# Side-chain swaps in a minibinder against an EAL domain-containing protein

The target is an EAL domain-containing protein: MYTVLPSPLLHAITGLRFQPLVDLHSGQAVAHEVLVEIHNVNLDALFASLPTRSALQIFFWQANTLLQMPDKGQYWLNLPADQLLDAKAIDLLLALRHQQRLTIEIQDPLTVTRMSAAEQRGIHHALLQLKGAGWKIWLDDLTQELADDYARLALPVDGIKLDRSELSSPARFDTLVHFVREKIARAVVVEGIETAQDLQRACASGARFGQGFLWPESRIDASVTV

The starting minibinder: GLETHEVFLGGRWYPVTYPASLQPEYQRAFAFLADVDPFLKDEEATIAEMEFVIAYLEQKIRETRNPQLRRVYEAARRLVREKLARARQ

Modelled complex:
């Protein structure tokens, strides 16, 4: 079995944070996006800038921690897009059991648009492999500026999360949701919902799910085991 | 009672004596330091990773009340700072 390189950075993790994903029709949480909690808030920016190899270690640590919990919740984990070109990463993802409880959110949609055509075909192939193994796949942080590119790429994702900045642009927001649903993926999450007005706008847009500070996150203690 | 653990770091052994009742807390510290040593040899380590490890060590130096453990954290910080300086050349 290929083991992940030991990393002193994982020792800074003190817990897991759970941000609800809410069905906008029912008002009920259907899943949680899972983020790490870092020992000191001054480290957050540095932690966010870590390279993709660290993100893969964090992904599998999160996955293993969650799968050992007694709760049977649905959890969304972040994965940098460039990891989809790494055959070892794909092999590890295909070997992970209990995939029906985990969803992959692909980070950094701009990077995929700047890849070569061969690399983009590689991304497409990797996504087909993961979906064939039962993984649910979502694309994170789509903006209006990237929408045409993703319509052309036709990546086999289950849904799209719109970047939080799009909610603040009401004139174009509804048009973007309709375009995404028609040309990219049928399921849309609206991010950045903080007020009742934001919620009303998200509901009126035709999006199915929402996320934001309107629904408080929760946490548990969790750390790298010795 | 008291326990003593020796931490291997940068080619040297550092003793740390601690209360046995605090063994889980100290085991976590030793696991972290054990991961720093191979990190020092990791040619793929990035500037961002080194900066993060240094910042984390600075926090541990401020938090620990054990002078022997602080000395090991300070040695680790020095070694990672040296690695960072080489990467910036």
């Amino acid at each position: 079995m290929y083991t992940v390189l030991p990393s002193p950075l994982l020792h800074a993790i003190t817990g897991l944070r759970f941000q609800p994903l809410v069905d906008l029709h029912s008002g009920q949480a259907v899943a949680h996006e899972v983020l790490v909690e870092i020992h000191n808030v001054n480290l957050d920016a540095l932690f966010a800038s870590l390279p993709t190899r660290s993100a893969l270690q964090i992904f599998f640590w999160q996955a293993n921690t969650l799968l050992q919990m007694p709760d049977k919740g649905q959890y969304w984990l972040n994965l940098p897009a460039d990891q989809l070109l790494d055959a070892k990463a794909i092999d590890l993802l295909l070997a992970l059991r209990h995939q029906q409880r985990l969803t992959i959110e692909i980070q950094d949609p701009l990077t995929v648009t700047r890849m070569s055509a061969a690399e983009q075909r590689g991304i497409h192939h990797a996504l087909l492999q993961l979906k064939g193994a039962g993984w649910k796949i979502w694309l994170d942080d789509l903006t209006q500026e990237l929408a045409d590119d993703y319509a052309r790429l036709a990546l086999p994702v289950d849904g799209i999360k719109l970047d939080r900045s799009e909610l603040s642009s009401p004139a174009r927001f509804d048009t973007l949701v309709h375009f995404v649903r028609e040309k990219i993926a049928r399921a849309v999450v609206v991010e950045g919902i903080e007020t009742a007005q934001d919620l009303q706008r998200a509901c009126a847009s035709g999006a199915r799910f929402g996320q934001g500070f309107l629904w408080p996150e929760s946490r548990i203690d969790a750390s790298v085991t010795v | 009672g008291l326990e003593t653990h020796e931490v291997f770091l940068g080619g040297r052994w550092y003793p740390v004596t601690y209360p046995a009742s605090l063994q889980p807390e100290y085991q976590r510290a030793f696991a972290f330091l054990a991961d720093v040593d191979p990190f020092l040899k990791d040619e793929e380590a990035t500037i961002a990773e080194m900066e993060f490890v240094i910042a984390y060590l600075e926090q541990k130096i401020r938090e620990t009340r054990n002078p022997q453990l602080r000395r090991v954290y300070e040695a680790a910080r020095r070694l990672v700072r040296e690695k960072l300086a080489r990467a910036r050349q």

All structures and changes in binding described here come from computation, with nothing measured at the bench.

## A55Y

The first variant carries A55Y, in the binder's second helix, and it ranks worse than the starting design. Alanine only grazes the target's L43 and L46, whereas tyrosine reaches N40 and V41. Nearby, binder F52 picks up target V41 but loses L43 and F47, and binder V53 loses target L9. The new ring seems to disturb its neighbours' hydrophobic contacts. The starting design remains the parent, the best so far and the basis for the next swap.

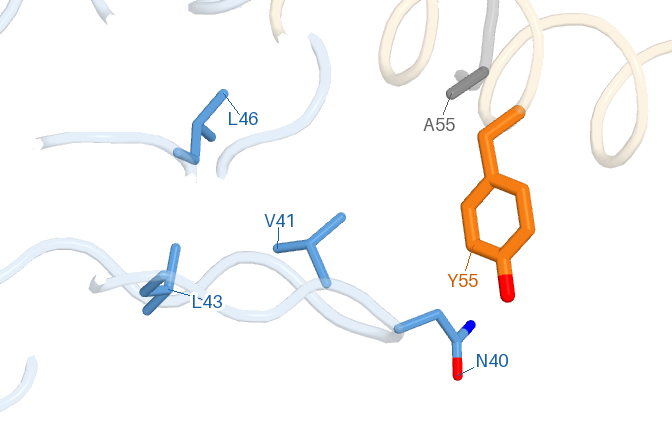
A55Y, with the old side chain in gray, the new one in orange and target residues N40, V41, L43 and L46 in blue. In every panel, a dashed line is a polar contact in that particular model; some don't hold up in repeat predictions, and the text doesn't count them.

## D35F

With D35F, in the first helix, computed binding goes down sharply. The aspartate lies against target P6, S7, P8 and H11, and hydrogen-bonds to H11. Phenylalanine keeps three of those neighbours but cannot make the bond. Binder Y56 and Q59 also lose hydrogen bonds, to the target's H11 backbone and H39 respectively. This spot appears to need a polar partner for the histidine, and D35 stays.

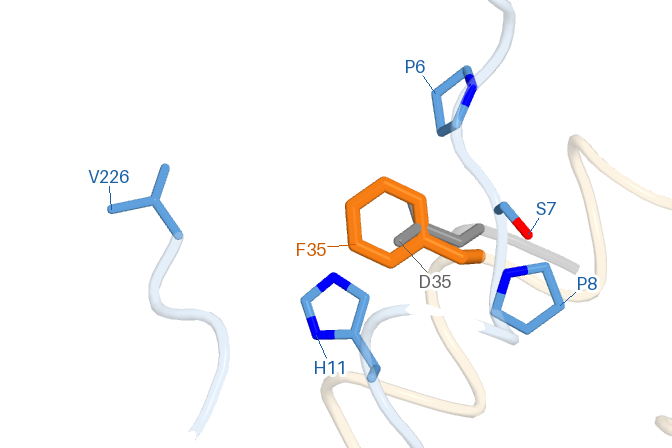
D35F beside target P6, S7, P8, H11 and V226.

## A31H

A31H, also in the first helix, gives a predicted loss. Both side chains touch V226, the last residue of the target sequence, so the larger ring finds no new partner, while binder Q59 loses some contact with target H39. Histidine may be too bulky here, and it is not kept.

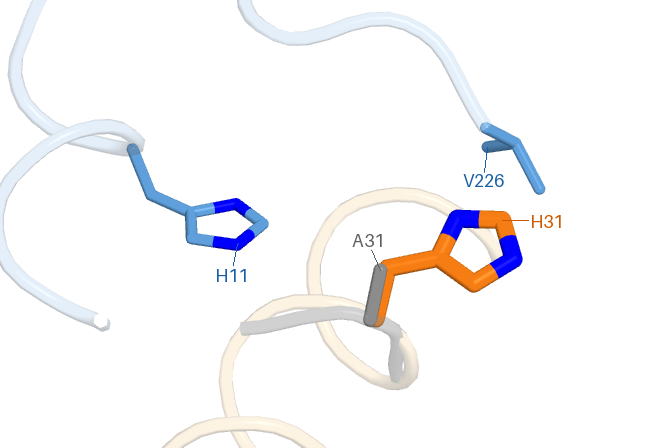
A31H with target H11 and V226.

## A31S

Putting serine at the same position, A31S, makes computed binding go up. Like alanine, it sits against target V226. Elsewhere, binder Y56 gains contact with target L43, while binder Q59 and E63 lose their hydrogen bonds to H39. A small residue would fit both results at this position, though the contacts do not show why serine beats alanine. This variant becomes the parent.

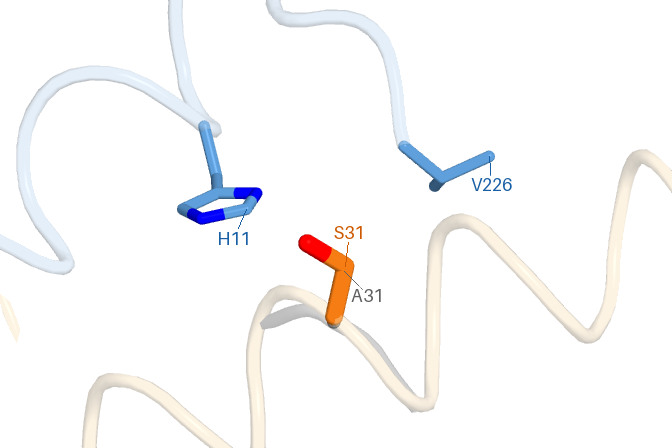
A31S with target H11 and V226.

## Q27I

The Q27I variant ranks worse. Glutamine, in the first helix, only brushes target V226, and isoleucine settles more firmly against it. Pairing two hydrophobic side chains looks attractive, and the contacts offer no reason for the loss. The parent keeps Q27.

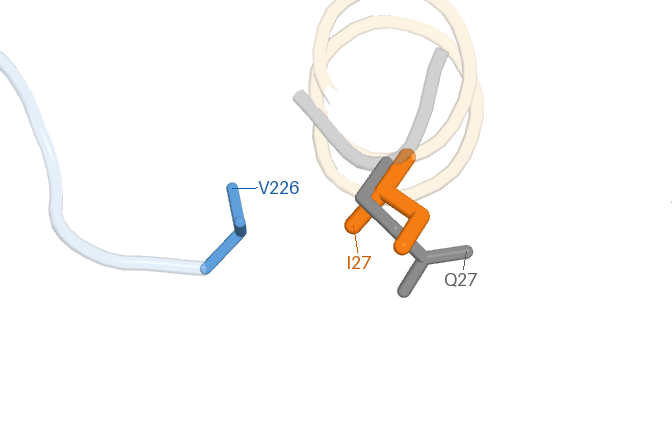
Q27I next to target V226.

## A45V

A45V, in the loop between the binder's first two helices, brings a large predicted loss. Neither alanine nor valine does more than skim target R53. The differences lie farther off, where binder V53 loses target P8 and binder Y56 loses some contact with H11. Valine's branched side chain may strain the loop and shift the helix that follows. The swap is dropped.

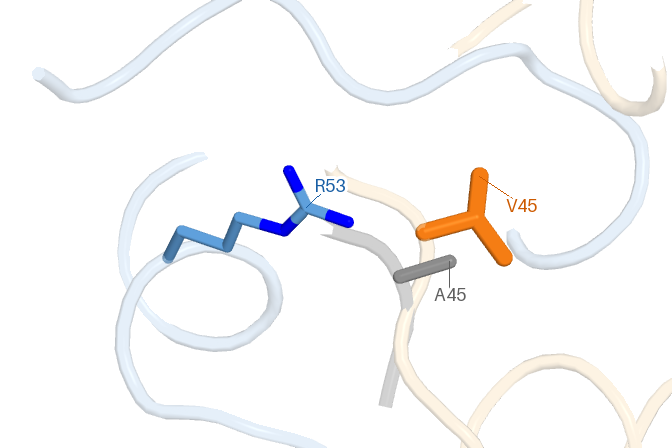
A45V near target R53.

## A45V/Q59M

When A45V is combined with Q59M, the modelled interface deteriorates badly relative to the parent. Valine again hardly reaches target R53. In the second helix, methionine trades the glutamine's hydrogen bond to target N40 for contacts with H39, N40 and L43. Binder E63 regains its bond to H39, but binder Y56 loses its hold on target H11, backbone hydrogen bond included. Since A45V fares poorly alone, methionine's own effect is unclear. Neither swap is carried forward.

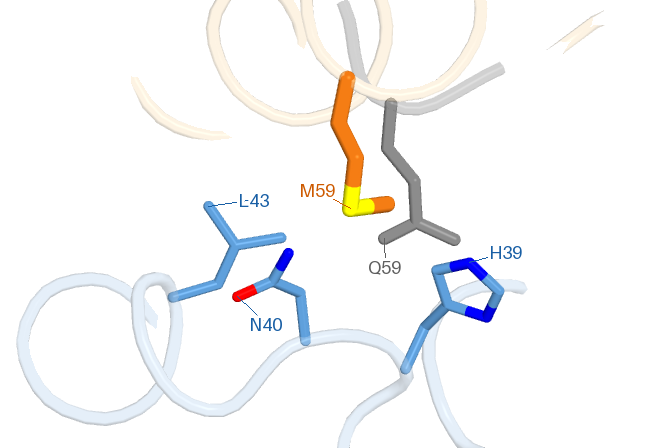
The Q59M swap of this pair, with target H39, N40 and L43.

## T46S/Y56L

The pair T46S/Y56L yields a predicted gain. In the binder's loop, serine makes lighter contact with target P51 than threonine does. In the second helix, leucine keeps the tyrosine's contacts with target H11, A12 and L43 but gives up the hydrogen bond to the H11 backbone. A compact hydrophobic side chain could suit this largely nonpolar patch, although this variant alone cannot separate the two swaps. Both enter the parent.

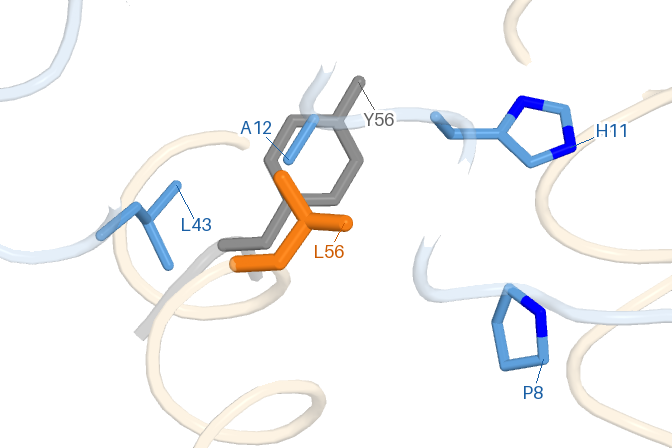
The Y56L swap of this pair, with target P8, H11, A12 and L43.

## L56Y

L56Y restores tyrosine while leaving binder S46 in place, and it ranks far worse. The hydrogen bond to the target's H11 backbone returns, and the contacts with H11, A12 and L43 remain, but binder E49 loses some contact with target R53. This comparison isolates position 56 and favors leucine, which stays. A hydrogen bond may not be worth the cost of accommodating the ring that carries it.

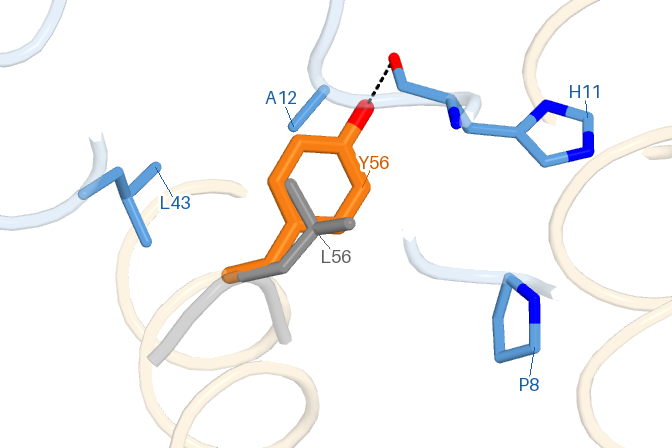
L56Y among target P8, H11, A12 and L43.

## P38A

Computed binding is essentially unchanged by P38A. The proline, in the first helix, rests against target P6, while alanine has no lasting contact with the target. That contact appears dispensable, but with nothing gained the parent retains proline.

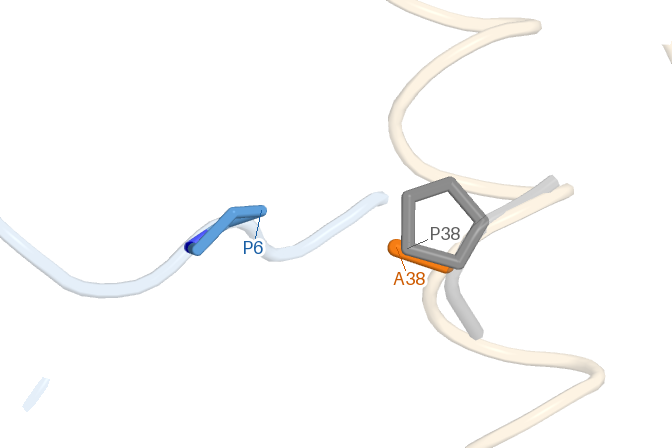
P38A beside target P6.

## L33F

With L33F, the modelled interface improves. Neither leucine nor phenylalanine at this first-helix position makes steady contact with the target, yet binder V36, one turn along, now meets target P8. The effect is probably indirect, with the larger side chain perhaps adjusting how the helix sits within the binder. F33 is carried forward.

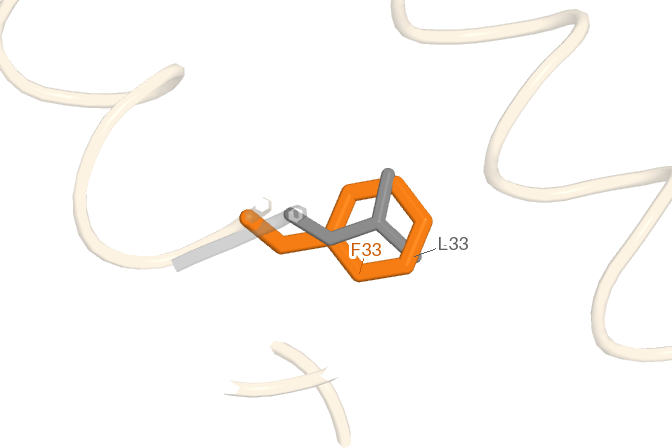
L33F, with no target residue close enough to be drawn.

## F32Y

F32Y sends computed binding steeply down. Both rings lie against target P8 and H11, and they differ by just a hydroxyl. Binder S31 gains contact with target V226, but binder V36 loses P8. The hydroxyl finds no hydrogen bond on the target and may be crowded or costly to bury. F32 stays in the first helix.

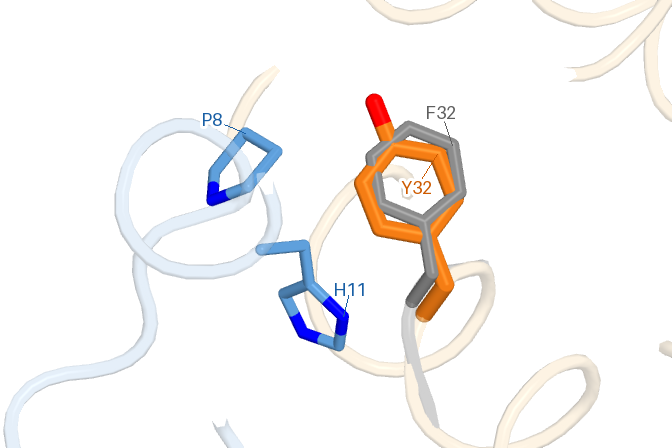
F32Y against target P8 and H11.

## D42I

The loop swap D42I ranks far worse. Aspartate forms a salt bridge with target R53, which uncharged isoleucine cannot replace. The prediction does not settle on a reliable bound arrangement for this variant, so its contacts cannot be read. Losing the charge pair is a plausible cause, and the parent keeps D42.

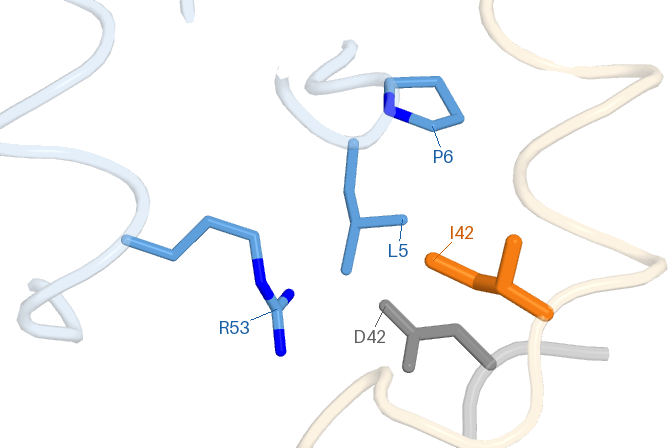
D42I with target L5, P6 and R53.

## F32Y/A55F

Together, F32Y/A55F produce a heavy predicted loss. Y32 keeps the contacts with target P8 and H11, while F55 exchanges alanine's slight contacts with N42, L43 and L46 for one with V41. Binder S31, S46 and A48 gain contact with target V226, P51 and L50 respectively. However, binder E49 loses some contact with target R53, and binder F52 loses L43 and F47, as it does with A55Y.

That recurrence suggests a ring at position 55 displaces F52, but F32Y is damaging enough alone that the blame cannot be divided. Both swaps are discarded.

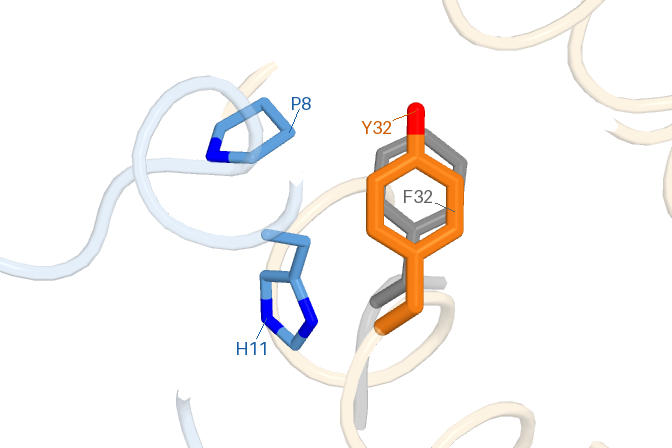
The F32Y swap of this pair, with target P8 and H11.

## L56Y alongside F33

In the parent that now carries F33, L56Y makes the modelled interface deteriorate markedly. Tyrosine touches target H11 and A12 but lacks leucine's contact with L43, and this time it forms no backbone hydrogen bond. Binder E49 gains target L9, while binder V36 loses P8. Leucine is preferred in both backgrounds, with or without tyrosine's bond, which points to shape as the likely reason. L56 stays.

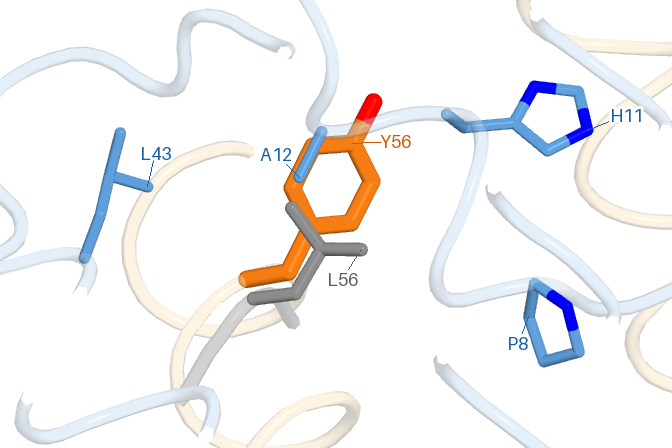
L56Y in the F33 background, with target P8, H11, A12 and L43.

## Q59F

Computed binding goes down with Q59F. Glutamine lies against target N40 and hydrogen-bonds to it, whereas phenylalanine makes only glancing contact. Binder S31 gains target V226, and binder E49 loses some contact with target R53. An amide seems the better partner for the asparagine, so Q59 is retained.

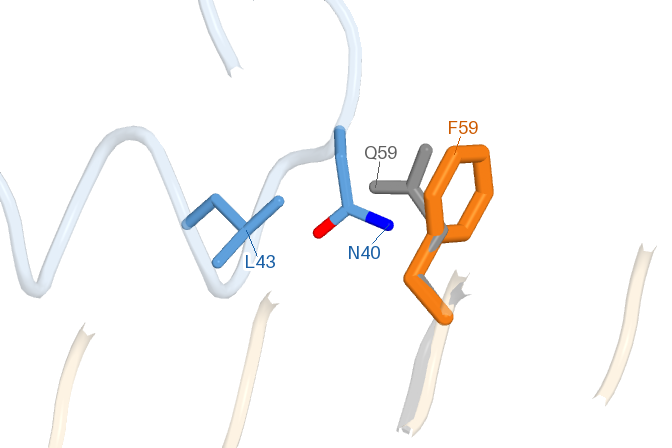
Q59F near target N40 and L43.

## The design with A31S/L33F/T46S/Y56L

The best design overall carries A31S/L33F/T46S/Y56L. It ranks far better than the start, and its interface is predicted with confidence.

Its sequence: GLETHEVFLGGRWYPVTYPASLQPEYQRAFSFFADVDPFLKDEEASIAEMEFVIALLEQKIRETRNPQLRRVYEAARRLVREKLARARQ

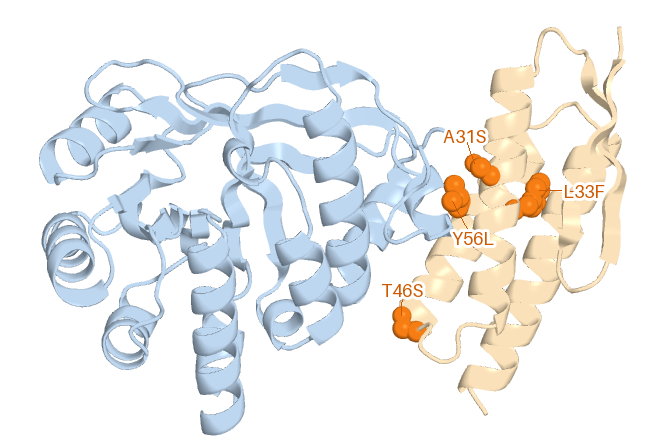
The final complex, with the target in pale blue, the binder in pale orange and the side chains changed from the start as orange spheres.

## What this target wants from a binder

The predictions favor a hydrophobic core drawn from two binder helices. F32, V36, F39 and V53 gather around target P8, while F52 spans target L9, A12, L43, L46, F47 and L50. Binder position 56, facing target H11, A12 and L43, does better with leucine than tyrosine, and position 32 does better with phenylalanine than tyrosine.

Around that core, the modelled interface relies on matched polar groups. Binder D35 hydrogen-bonds to target H11, and binder Q59 to target N40. The acidic D42 and E49 form salt bridges with target R53, and E49 also bonds to target S54. Hydrophobic replacements at 35, 42 and 59 all rank worse.

The predictions also favor small side chains at binder positions 31, 45 and 55, and phenylalanine at 33, away from direct contact. They argue against adding bulk beside F52, branching at loop position 45, or placing isoleucine at 27 simply to cover target V226.